User: The target is a DUF3558 domain-containing protein from Pseudonocardiaceae, and the sequence may be one domain of it. The starting binder is a 70-residue minibinder.
Target sequence: MSKRAVAGLVTSAVLVLTGCAEDSDGQAEPASEVAAESSEVTPESSDAGELSELPHSGAPAVPNPLPESVLAGDPCDALTPDQVEMVLGAEVEGRASDLNELGPGCHWGNVEQTSAFQVRFHTVMKQGLSASYANAQQQAAHFEAIDSLADFPAVEFNDGSEDTGCQVVVGLADEYAVSIGAELGYDAQAEGQDPCEATVTVAEMVVENLKNNAGG
Starting binder sequence: NKETKKILEKKFDEATKVMFEIEALYNFYFNPIVKGSPYSEEEVRETFETKIKEYKELIKELKKEIKKFH

Co-folded model of the target and the binder:
């Protein structure tokens, strides 16, 4: 599935290309005939042990990690109400956006502007930034490392110059990260604002709050 | 009326929320290299497909309500 098809869902409210996300695996070909020289390859089992060497896939190491306990709370508390209003221009209450496979999240949306953002604590996969490098780097049209975001390595990515949103993932340790996904509102889009710059600003607020929680 | 507008706005926001959830699954899981998860690829794909179905239903409901509004 292309990121353009996913981005189209947000802007057009029409999911036309979900069929493309169904990777056409090359159809099962019963023509796997007995070519005389086919070597048997025994499939190897893959398990979490092979992915325990972090970082991988080009991700940077996190030299000064935060304790994992900073991600034990509710992502809806990752920003204060005043910070949410600063970001969205309106008083918006966060709503849980949990994904068992990735971790807990929170959604804030300003319907009048069609702007929104989500914060997610990536605590389930135990891969930190390595998951972003392994997956999103190969798929995103724009993928750029951020050497220091509130003293932590991070990455931003989206579908390039036509994208009105961005994802920012901040490595808090080699094994866990926080992500911020944002979509620019109507007025911000009309002004030509950079969605990744906007998302980085939100990410800085989130990480500073998490750092403060570690100090307490 | 005002009540109908509020219902439409809540449904639109829910659709946007589900859309972000779809994007998160797409961006962070659909590469086999990331195999440290306690969830299988099949389980994650099932969640992804469920979220797609939810999104399509929300959009269908929004289109229906918009026709009534106009």
């Amino acid at each position: 599935m292309s990121k353009r098809a996913v981005a189209g869902l947000v802007t057009s409210a029409v999911l036309v290309l979900t069929g493309c996300a169904e990777d056409s695996d090359g159809q099962a070909e019963p023509a796997s005939e007995v070519a005389a020289e086919s070597s048997e390859v025994t499939p190897e089992s893959s398990d979490a042990g092979e992915l325990s060497e972090l970082p991988h896939s080009g991700a940077p190491a996190v030299p000064n990690p935060l304790p994992e306990s900073v991600l034990a709370g509710d992502p809806c508390d990752a920003l204060t109400p005043d910070q949410v209003e600063m970001v969205l221009g309106a008083e918006v209450e966060g709503r849980a956006s949990d994904l068992n496979e990735l971790g807990p999240g929170c959604h804030w949306g300003n319907v009048e502007q069609t702007s929104a953002f989500q914060v997610r604590f990536h605590t389930v996969m135990k891969q930190g930034l390595s998951a972003s490098y392994a997956n999103a780097q190969q798929q995103a049209a724009h993928f750029e490392a951020i050497d220091s975001l509130a003293d932590f390595p991070a990455v931003e990515f989206n579908d390039g110059s036509e994208d009105t949103g961005c994802q920012v993932v901040v490595g808090l340790a080699d094994e866990y990260a926080v992500s911020i996904g944002a979509e620019l509102g109507y007025d911000a889009q009309a002004e030509g604002q950079d969605p990744c710059e906007a998302t980085v600003t939100v990410a800085e607020m989130v990480v500073e709050n998490l750092k403060n929680n570690a100090g307490g | 009326n005002k009540e109908t507008k509020k219902i439409l706005e809540k449904k639109f926001d829910e659709a946007t929320k589900v859309m972000f959830e779809i994007e998160a699954l797409y961006n962070f899981y659909f590469n086999p290299i990331v195999k440290g998860s306690p969830y299988s690829e099949e389980e994650v794909r099932e969640t992804f497909e469920t979220k797609i179905k939810e999104y399509k239903e929300l959009i269908k409901e929004l289109k229906k309500e918009i026709k009534k509004f106009h």
Where does the binder sit on the target?

Model: It sits on a mixed surface of strands, helices and loops. The target offers greasy residues there (Leu99, Leu102, Phe157, Val169), a basic spot at Arg95, and acids at Glu101, Glu112, Asp159, Asp163 and Glu183. The binder's first helix supplies most of the starting contacts: its Asp13 and Glu14 pair with the target's Arg95, while its Phe20, Leu25 and Phe28 cover mostly nonpolar surface. Every effect I describe comes from how a structure prediction model scores the interface, so structures and outcomes alike are computed, not measured.

User: Take Asn31→Asp + Tyr39→His, at the end of the binder's first helix and in the loop after it. Does this pair make the binder a better one?

Model: Yes, it is predicted to, by a plain margin, so this design becomes the incumbent. The binder's Asn31 rested on the target's Asn135, and Asp31 holds no steady contact. The binder's Tyr39 lay against the target's Asn100, Glu101 and Val124. His39 gives up Val124, but its side chain hydrogen-bonds to the backbone of Asn100. That polar contact may help, though the pose also shifts and the two mutations aren't separated.

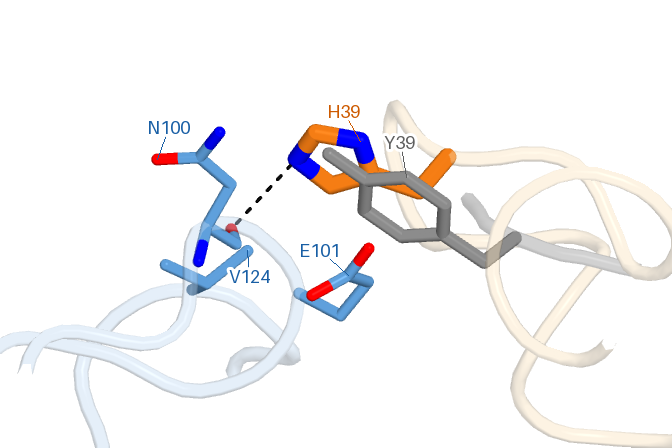
Close-up of Tyr39→His with the target's Asn100, Glu101 and Val124; the old side chain is gray, the new one orange and the target's residues blue. Each close-up shows one of several predicted models, with close polar atoms joined by dashes; the text follows the consensus of the predictions, so the two can differ.

User: Next, Glu41→Asp + Glu43→Ile, both in the binder's second helix. With respect to the target, does this variant bind more tightly than the incumbent?

Model: No; predicted binding is plainly weaker, and the incumbent stays. The mutated positions explain little: Glu41 had no steady contact and neither does Asp41, while Glu43 only grazed the target's Glu101 and Ile43 meets nothing. Elsewhere, the binder's His39 loses its hydrogen bond to Asn100 and its Pro38 leaves Val124. Those losses may matter, but the binder's Leu25 and Phe28 gain contacts in the same shift.

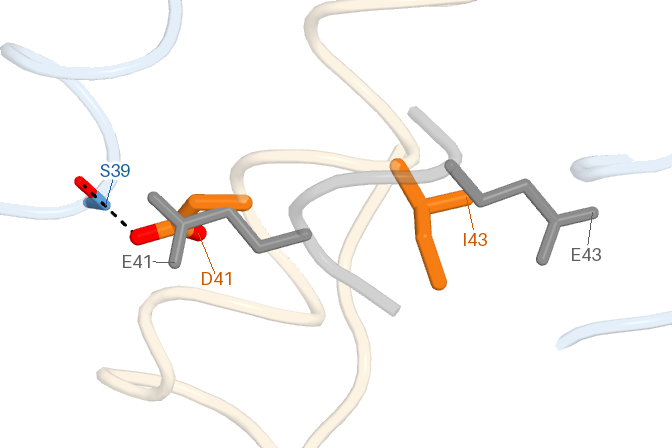
Close-up of Glu41→Asp and Glu43→Ile with the target's Ser39, the old binder laid onto the new pose.

User: Then Lys2→Glu + Tyr29→Gln, at the start and near the end of the first helix. Where does this variant land relative to the incumbent?

Model: Far above it, by prediction, so it becomes the new incumbent. Residue 2 of the binder touches nothing steadily before or after. The binder's Tyr29 barely met the target's Met125 and Asn135; Gln29 packs against Glu101, Leu102 and Met125, and its side chain hydrogen-bonds to the backbone of Glu101. A polar but flexible side chain plausibly suits that mixed spot better. The binder's Asp13 and Thr16 also gain hydrogen bonds to the target's His107, so Gln29 can't take all the credit.

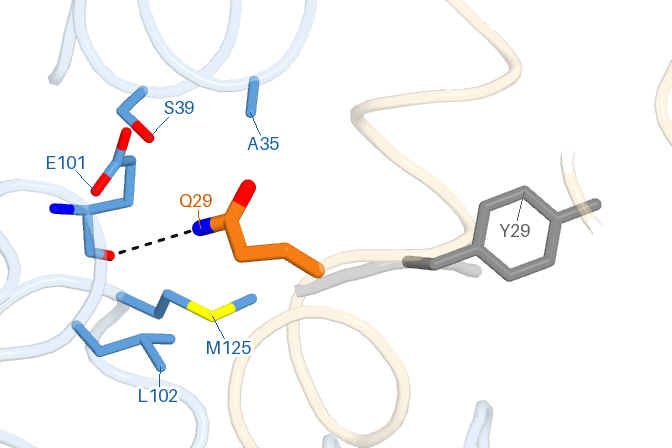
Close-up of Tyr29→Gln with the target's Ala35, Ser39, Glu101, Leu102 and Met125, the old binder laid onto the new pose.

User: Now Phe28→Lys + Ile66→His, one in each helix. Does this variant enhance binding of the binder to the target?

Model: No, it is predicted to reduce binding severely, and the incumbent stays. The binder's Phe28 packed against the target's Leu102, His122, Ala131 and Val169. Lys28 keeps the backbone hydrogen bond to Asn135 but otherwise packs only on Glu101. The binder's Ile66 touched Thr114; His66 reaches the backbone of Glu112 and Tyr186 instead. A charged side chain is probably a poor replacement for Phe on that largely greasy surface, but the whole pose changes and the pair isn't separated.

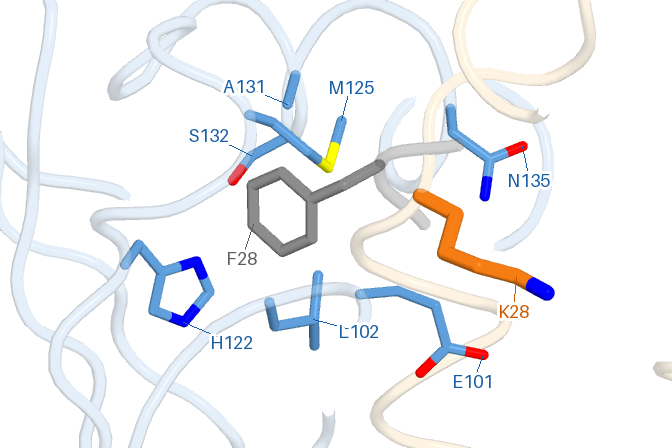
Close-up of Phe28→Lys with the target's Glu101, Leu102, His122, Met125, Ala131, Ser132 and Asn135.

User: What about Lys17→Leu + Leu25→Lys, two positions on the first helix? Is binding to the target preserved?

Model: Yes, essentially preserved, according to the prediction; the incumbent stays. The binder's Lys17 lay beside the target's Arg95, a like charge, while also packing on Ser97 and His107 and hydrogen-bonding through its backbone to Gln118. Leu17 keeps only His107. The binder's Leu25 touched Leu99, Glu101 and Leu102, and Lys25 keeps only Leu99. Removing the repulsion at Arg95 may offset some of the lost contact.

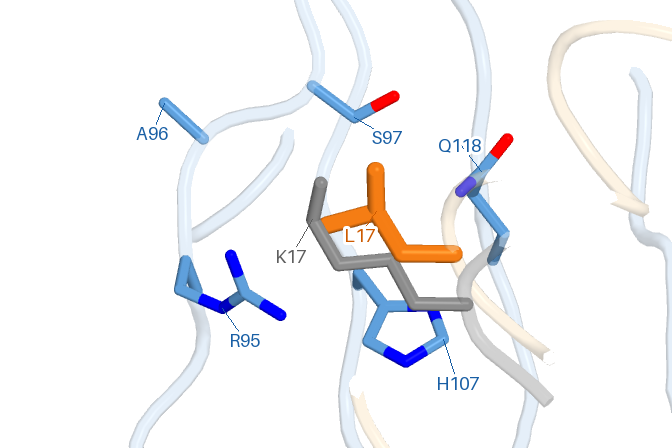
Close-up of Lys17→Leu with the target's Arg95, Ala96, Ser97, His107 and Gln118.

User: Then Thr47→Ile + Lys56→Asn, both in the second helix. What is the net effect on binding when the incumbent is altered this way?

Model: A large net loss in predicted binding, so the incumbent stays. The binder's Lys56 formed salt bridges with the target's Asp159 and Asp163, and Asn56 has no steady contact. The binder's Thr47 had none, while Ile47 now packs on Glu101. Losing a positive charge opposite two acids is a likely contributor, although the binder's Asp13 and Thr16 also lose hydrogen bonds to His107.

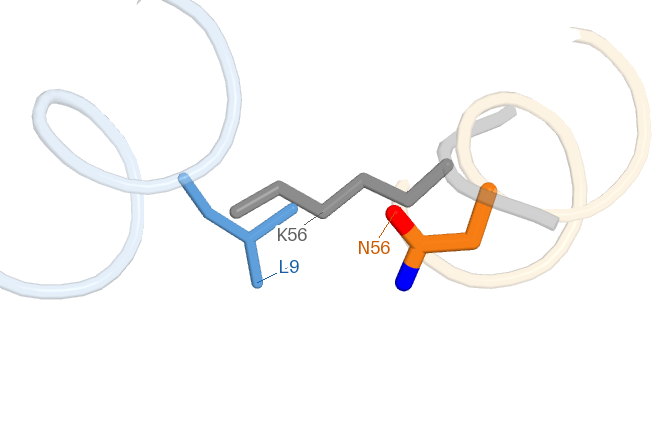
Close-up of Lys56→Asn with the target's Leu9, the old binder laid onto the new pose.

User: Consider Glu9→Leu + Asp13→Glu, early in the first helix. Does it make this a better binder?

Model: No, it's predicted to be no different, and the incumbent stays. The binder's Glu9 packed on the target's Val111 with a like charge, Glu112, nearby; Leu9 packs on both. Glu13 keeps Asp13's salt bridge with Arg95 but loses the hydrogen bonds to His107. Keeping the negative charge opposite Arg95 may be why so little changes.

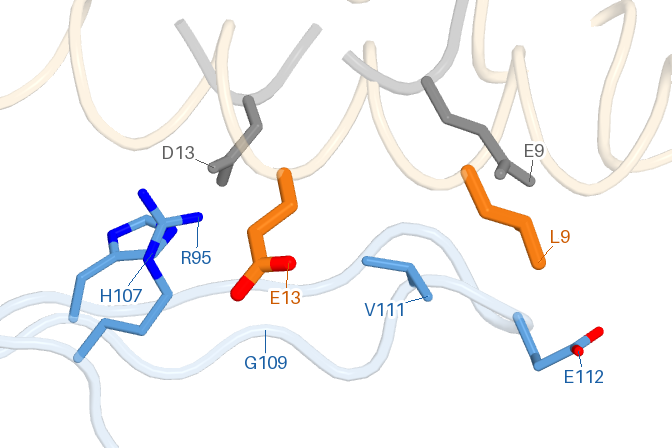
Close-up of Glu9→Leu and Asp13→Glu with the target's Arg95, His107, Gly109, Val111 and Glu112.

User: Now Phe12→Tyr + Tyr26→Met, again on the first helix. Does this variant bind the target more tightly than the incumbent?

Model: No; predicted binding is much weaker, and the incumbent stays. The binder's Phe12 covered the target's Val111, Thr114 and Ser115, while Tyr12 keeps only Thr114. The binder's Tyr26 packed on Gln139 and hydrogen-bonded to it through its backbone; Met26 hardly reaches it. Tyr's added hydroxyl may fit poorly where Phe packed, but the loss at residue 26 could matter as much.

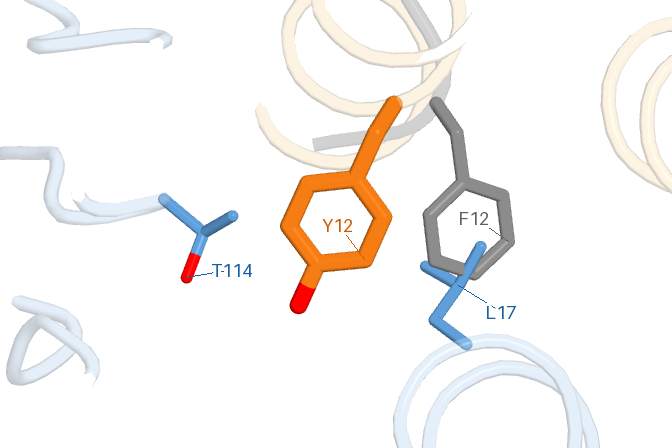
Close-up of Phe12→Tyr with the target's Leu17 and Thr114, the old binder laid onto the new pose.

User: Next is Glu23→Lys + Gln29→Asn, in the middle and near the end of the first helix. Where does it land relative to the incumbent?

Model: Far below it, by prediction; the incumbent stays. The binder's Gln29 loses both its packing on Glu101 and its side-chain hydrogen bond to that residue's backbone when it becomes Asn, though Leu102 and Met125 remain in contact. Asn is shorter, which may explain the lost reach. The binder's Glu23 only brushed the target's Gln167, whereas Lys23 packs on Val10. The two effects can't be told apart.

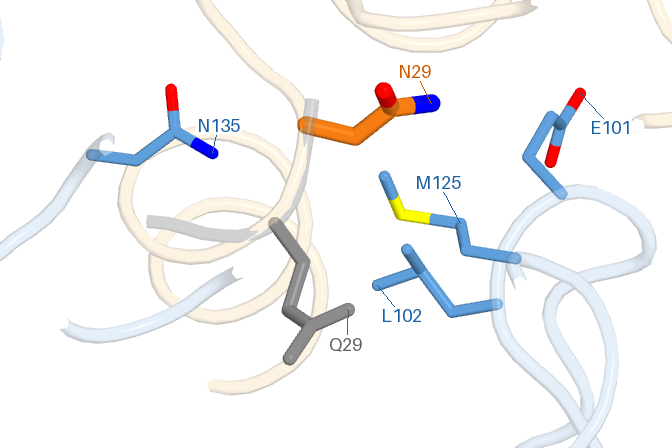
Close-up of Gln29→Asn with the target's Glu101, Leu102, Met125 and Asn135, the old binder laid onto the new pose.

User: And Glu23→Val + Ser37→Thr, the second of these in the loop? Does this variant enhance binding to the target?

Model: No, it is predicted to reduce binding strongly, so the incumbent stays. Locally, both mutations add contact: the binder's Val23 packs on the target's Gln167, and Thr37 on Met125. Farther away, the binder's Phe12 leaves Ser115, and Asp13 and Thr16 lose hydrogen bonds to His107. Those losses go with the drop, but the contacts don't show why these mutations would cause them.

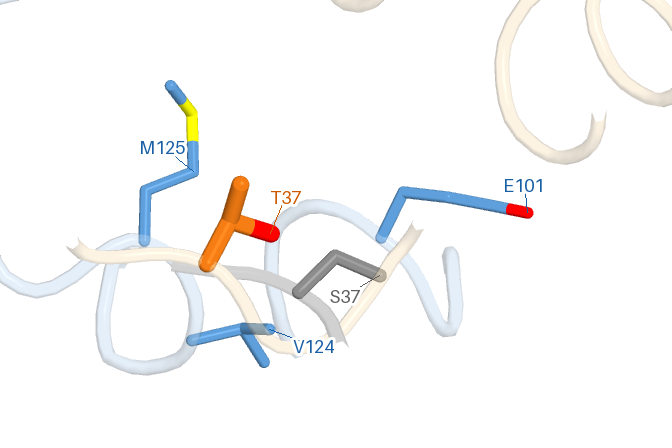
Close-up of Ser37→Thr with the target's Glu101, Val124 and Met125, the old binder laid onto the new pose.

User: Now Phe12→Arg + Lys17→Glu, on the first helix. Is binding preserved?

Model: No, it's predicted to be much reduced, and the incumbent stays. The binder's Arg12 keeps Thr114 but loses Phe12's packing on Val111 and Ser115. Glu17 gains a salt bridge with the target's Arg95, yet the binder's Glu14 loses its own bridge to that same residue. Putting a charge where Phe packed is a plausible cause, though the pair leaves it unproven.

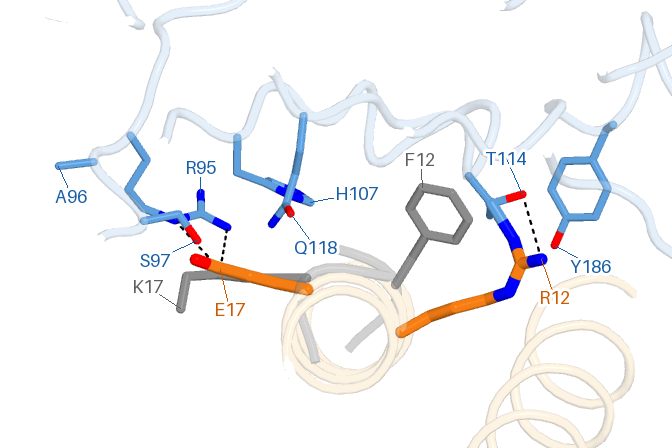
Close-up of Phe12→Arg and Lys17→Glu with the target's Arg95, Ala96, Ser97, His107, Thr114, Gln118 and Tyr186.

User: Take Leu25→Phe + Pro38→Leu, in the first helix and the loop. What is the net effect on binding?

Model: No net effect is predicted, and the incumbent stays. The binder's Phe25 keeps Leu25's contacts with Leu99, Glu101 and Leu102 and adds the target's Ala31. Pro38 had no steady contact, and Leu38 just grazes Glu40. Phe is also nonpolar, so it plausibly suits the same surface, but the binder's Phe28 loses Leu102 and its Phe20 loses Glu183.

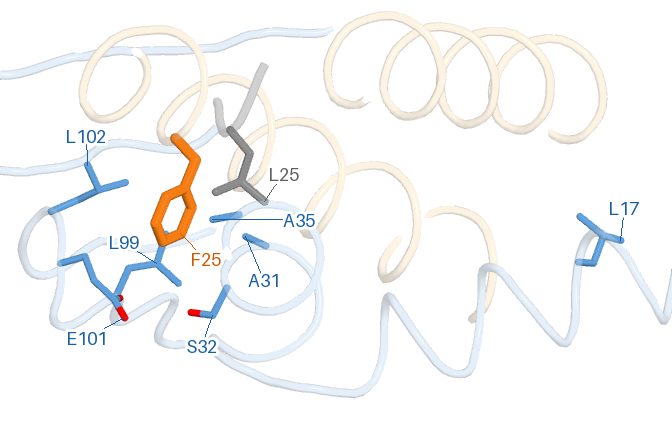
Close-up of Leu25→Phe with the target's Leu17, Ala31, Ser32, Ala35, Leu99, Glu101 and Leu102.

User: Then Phe20→Val + Lys63→Trp, one in each helix. Does this make the binder a better one?

Model: No, a much worse one, by prediction; the incumbent stays. The binder's Phe20 spanned the target's His107, Ala116, Phe117, Gln118, Gly181, Ala182 and Glu183, and Val20 packs only on Leu99. The binder's Lys63 had a salt bridge with Glu183 and hydrogen bonds to Gln189 and the backbone of Leu184. Trp63 instead packs on Thr114, Tyr186 and Gln189, with a hydrogen bond to Thr114. Val is probably too small to cover Phe's surface, but the pose changes and both positions lose contacts.

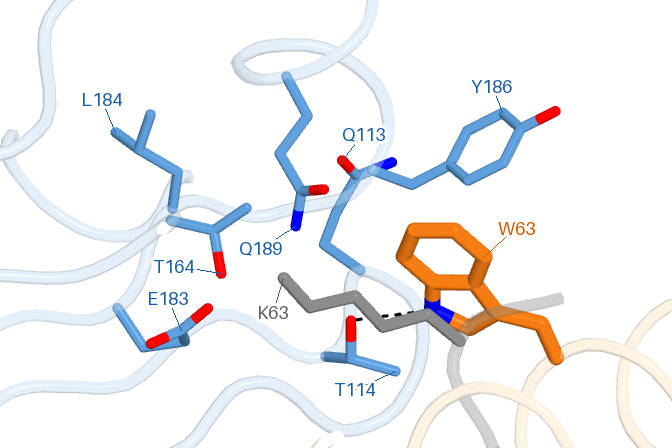
Close-up of Lys63→Trp with the target's Gln113, Thr114, Thr164, Glu183, Leu184, Tyr186 and Gln189.

User: How about Glu9→Met + Gln29→His, both on the first helix? Does it bind more tightly than the incumbent?

Model: No, predicted binding is essentially unchanged, and the incumbent stays. The binder's His29 still packs on Glu101, Leu102 and Met125 but lacks Gln29's hydrogen bond to the backbone of Glu101. Met9 packs on the target's Val111 and Glu112, without Glu9's like charge. Keeping the packing at residue 29 may matter more than that one hydrogen bond, unless Met9 is compensating.

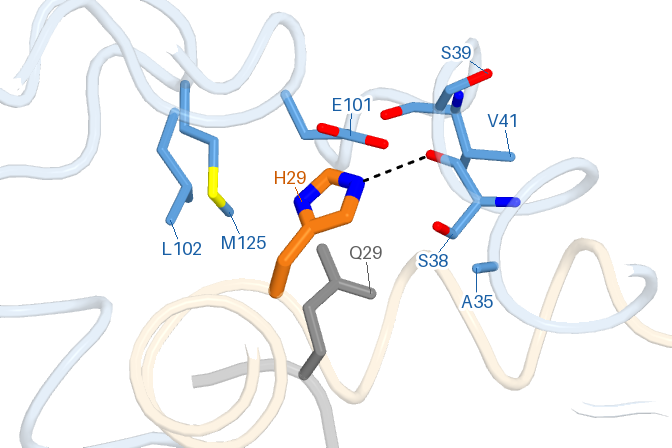
Close-up of Gln29→His with the target's Ala35, Ser38, Ser39, Val41, Glu101, Leu102 and Met125.

User: Now Gln29→Lys + Phe48→Pro, one in each helix. Where does this land relative to the incumbent?

Model: Far below it, by prediction, and the incumbent stays. The binder's Lys29 loses all of Gln29's contacts and barely meets the target's Asn135. Phe48 had no steady contact, while Pro48 packs on Gln139. Proline generally disrupts helices, so it may contribute to the changed pose, but the loss at residue 29 could do so too.

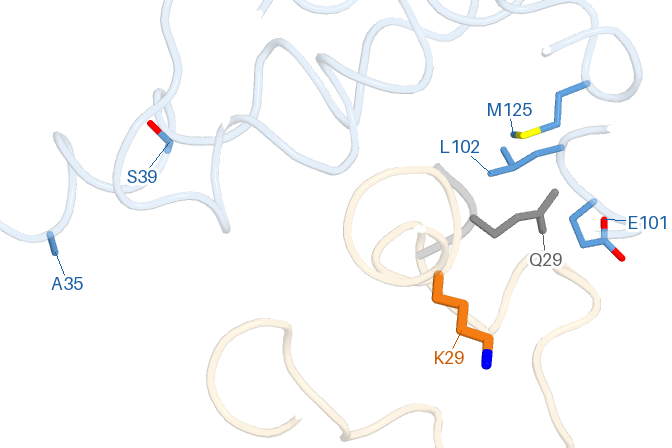
Close-up of Gln29→Lys with the target's Ala35, Ser39, Glu101, Leu102 and Met125.

User: And Glu9→His + Thr16→His, on the first helix? Does this variant enhance binding?

Model: No, it is predicted to reduce binding greatly, so the incumbent stays. The binder's Thr16 hydrogen-bonded to the target's His107 and packed on Ala116. His16 keeps Ala116 and adds Leu17 and Glu183, but loses the bond to His107. His9 still packs on Val111. The bulkier side chain at residue 16 may disturb a close fit, and the binder's Asp13 also loses its backbone hydrogen bond to His107.

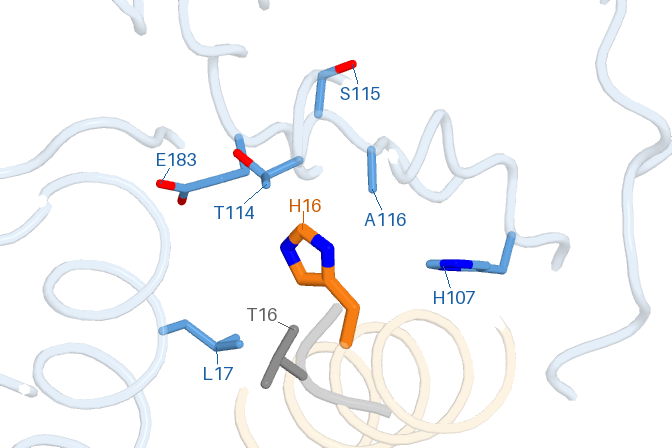
Close-up of Thr16→His with the target's Leu17, His107, Thr114, Ser115, Ala116 and Glu183, the old binder laid onto the new pose.

User: Which design stands as the overall best?

Model: The incumbent, which carries Lys2→Glu, Tyr29→Gln, Asn31→Asp and Tyr39→His. It is predicted to be far better than the starting design.
Final binder sequence: NEETKKILEKKFDEATKVMFEIEALYNFQFDPIVKGSPHSEEEVRETFETKIKEYKELIKELKKEIKKFH

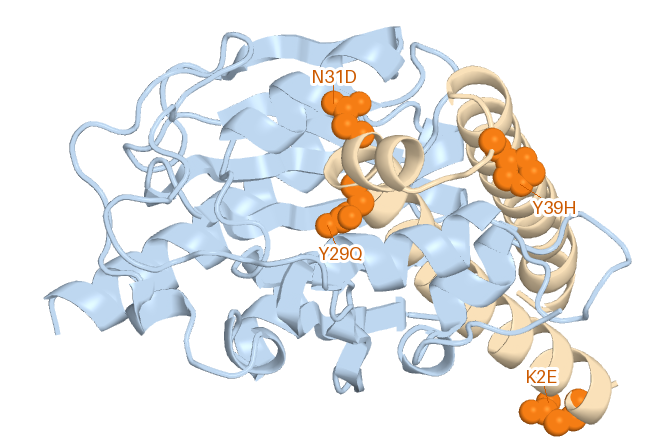
The whole final complex, with the target pale blue, the binder pale orange and the side chains that differ from the start as orange spheres.

User: So what does this target want from a binder?

Model: The predictions favor a first helix with large nonpolar side chains facing the target's greasy surface. Phe12, Phe20 and Phe28 carry much of that contact, and every design that replaces one of them falls far, though always alongside a second mutation. Residue 25 is more forgiving: Phe, and even Lys, is tolerated in the pairs tried.

They also favor matching charges. Binder acids at 13 and 14 suit the target's Arg95, and Glu can stand in for Asp at 13. Lysines at 56 and 63 suit the target's Asp159, Asp163 and Glu183; designs that remove either one drop sharply, again in pairs.

At residue 29, a side chain that packs on Glu101, Leu102 and Met125 looks best. Gln does this and His holds level, while Asn and Lys lose contact in designs that fall far. Thr16, beside His107, is best left small and polar, on the evidence of one paired design. Residue 9 accepts Leu or Met, and Lys17 can become Leu, each without a predicted gain.

What to avoid is charge or lost bulk at the three Phe positions, loss of the lysines facing acids, and, more tentatively, proline within the second helix. Changes at Glu23 also go with large losses that its few contacts don't explain. The benefit of His39 is uncertain too: its contact with Asn100 is absent from the final design.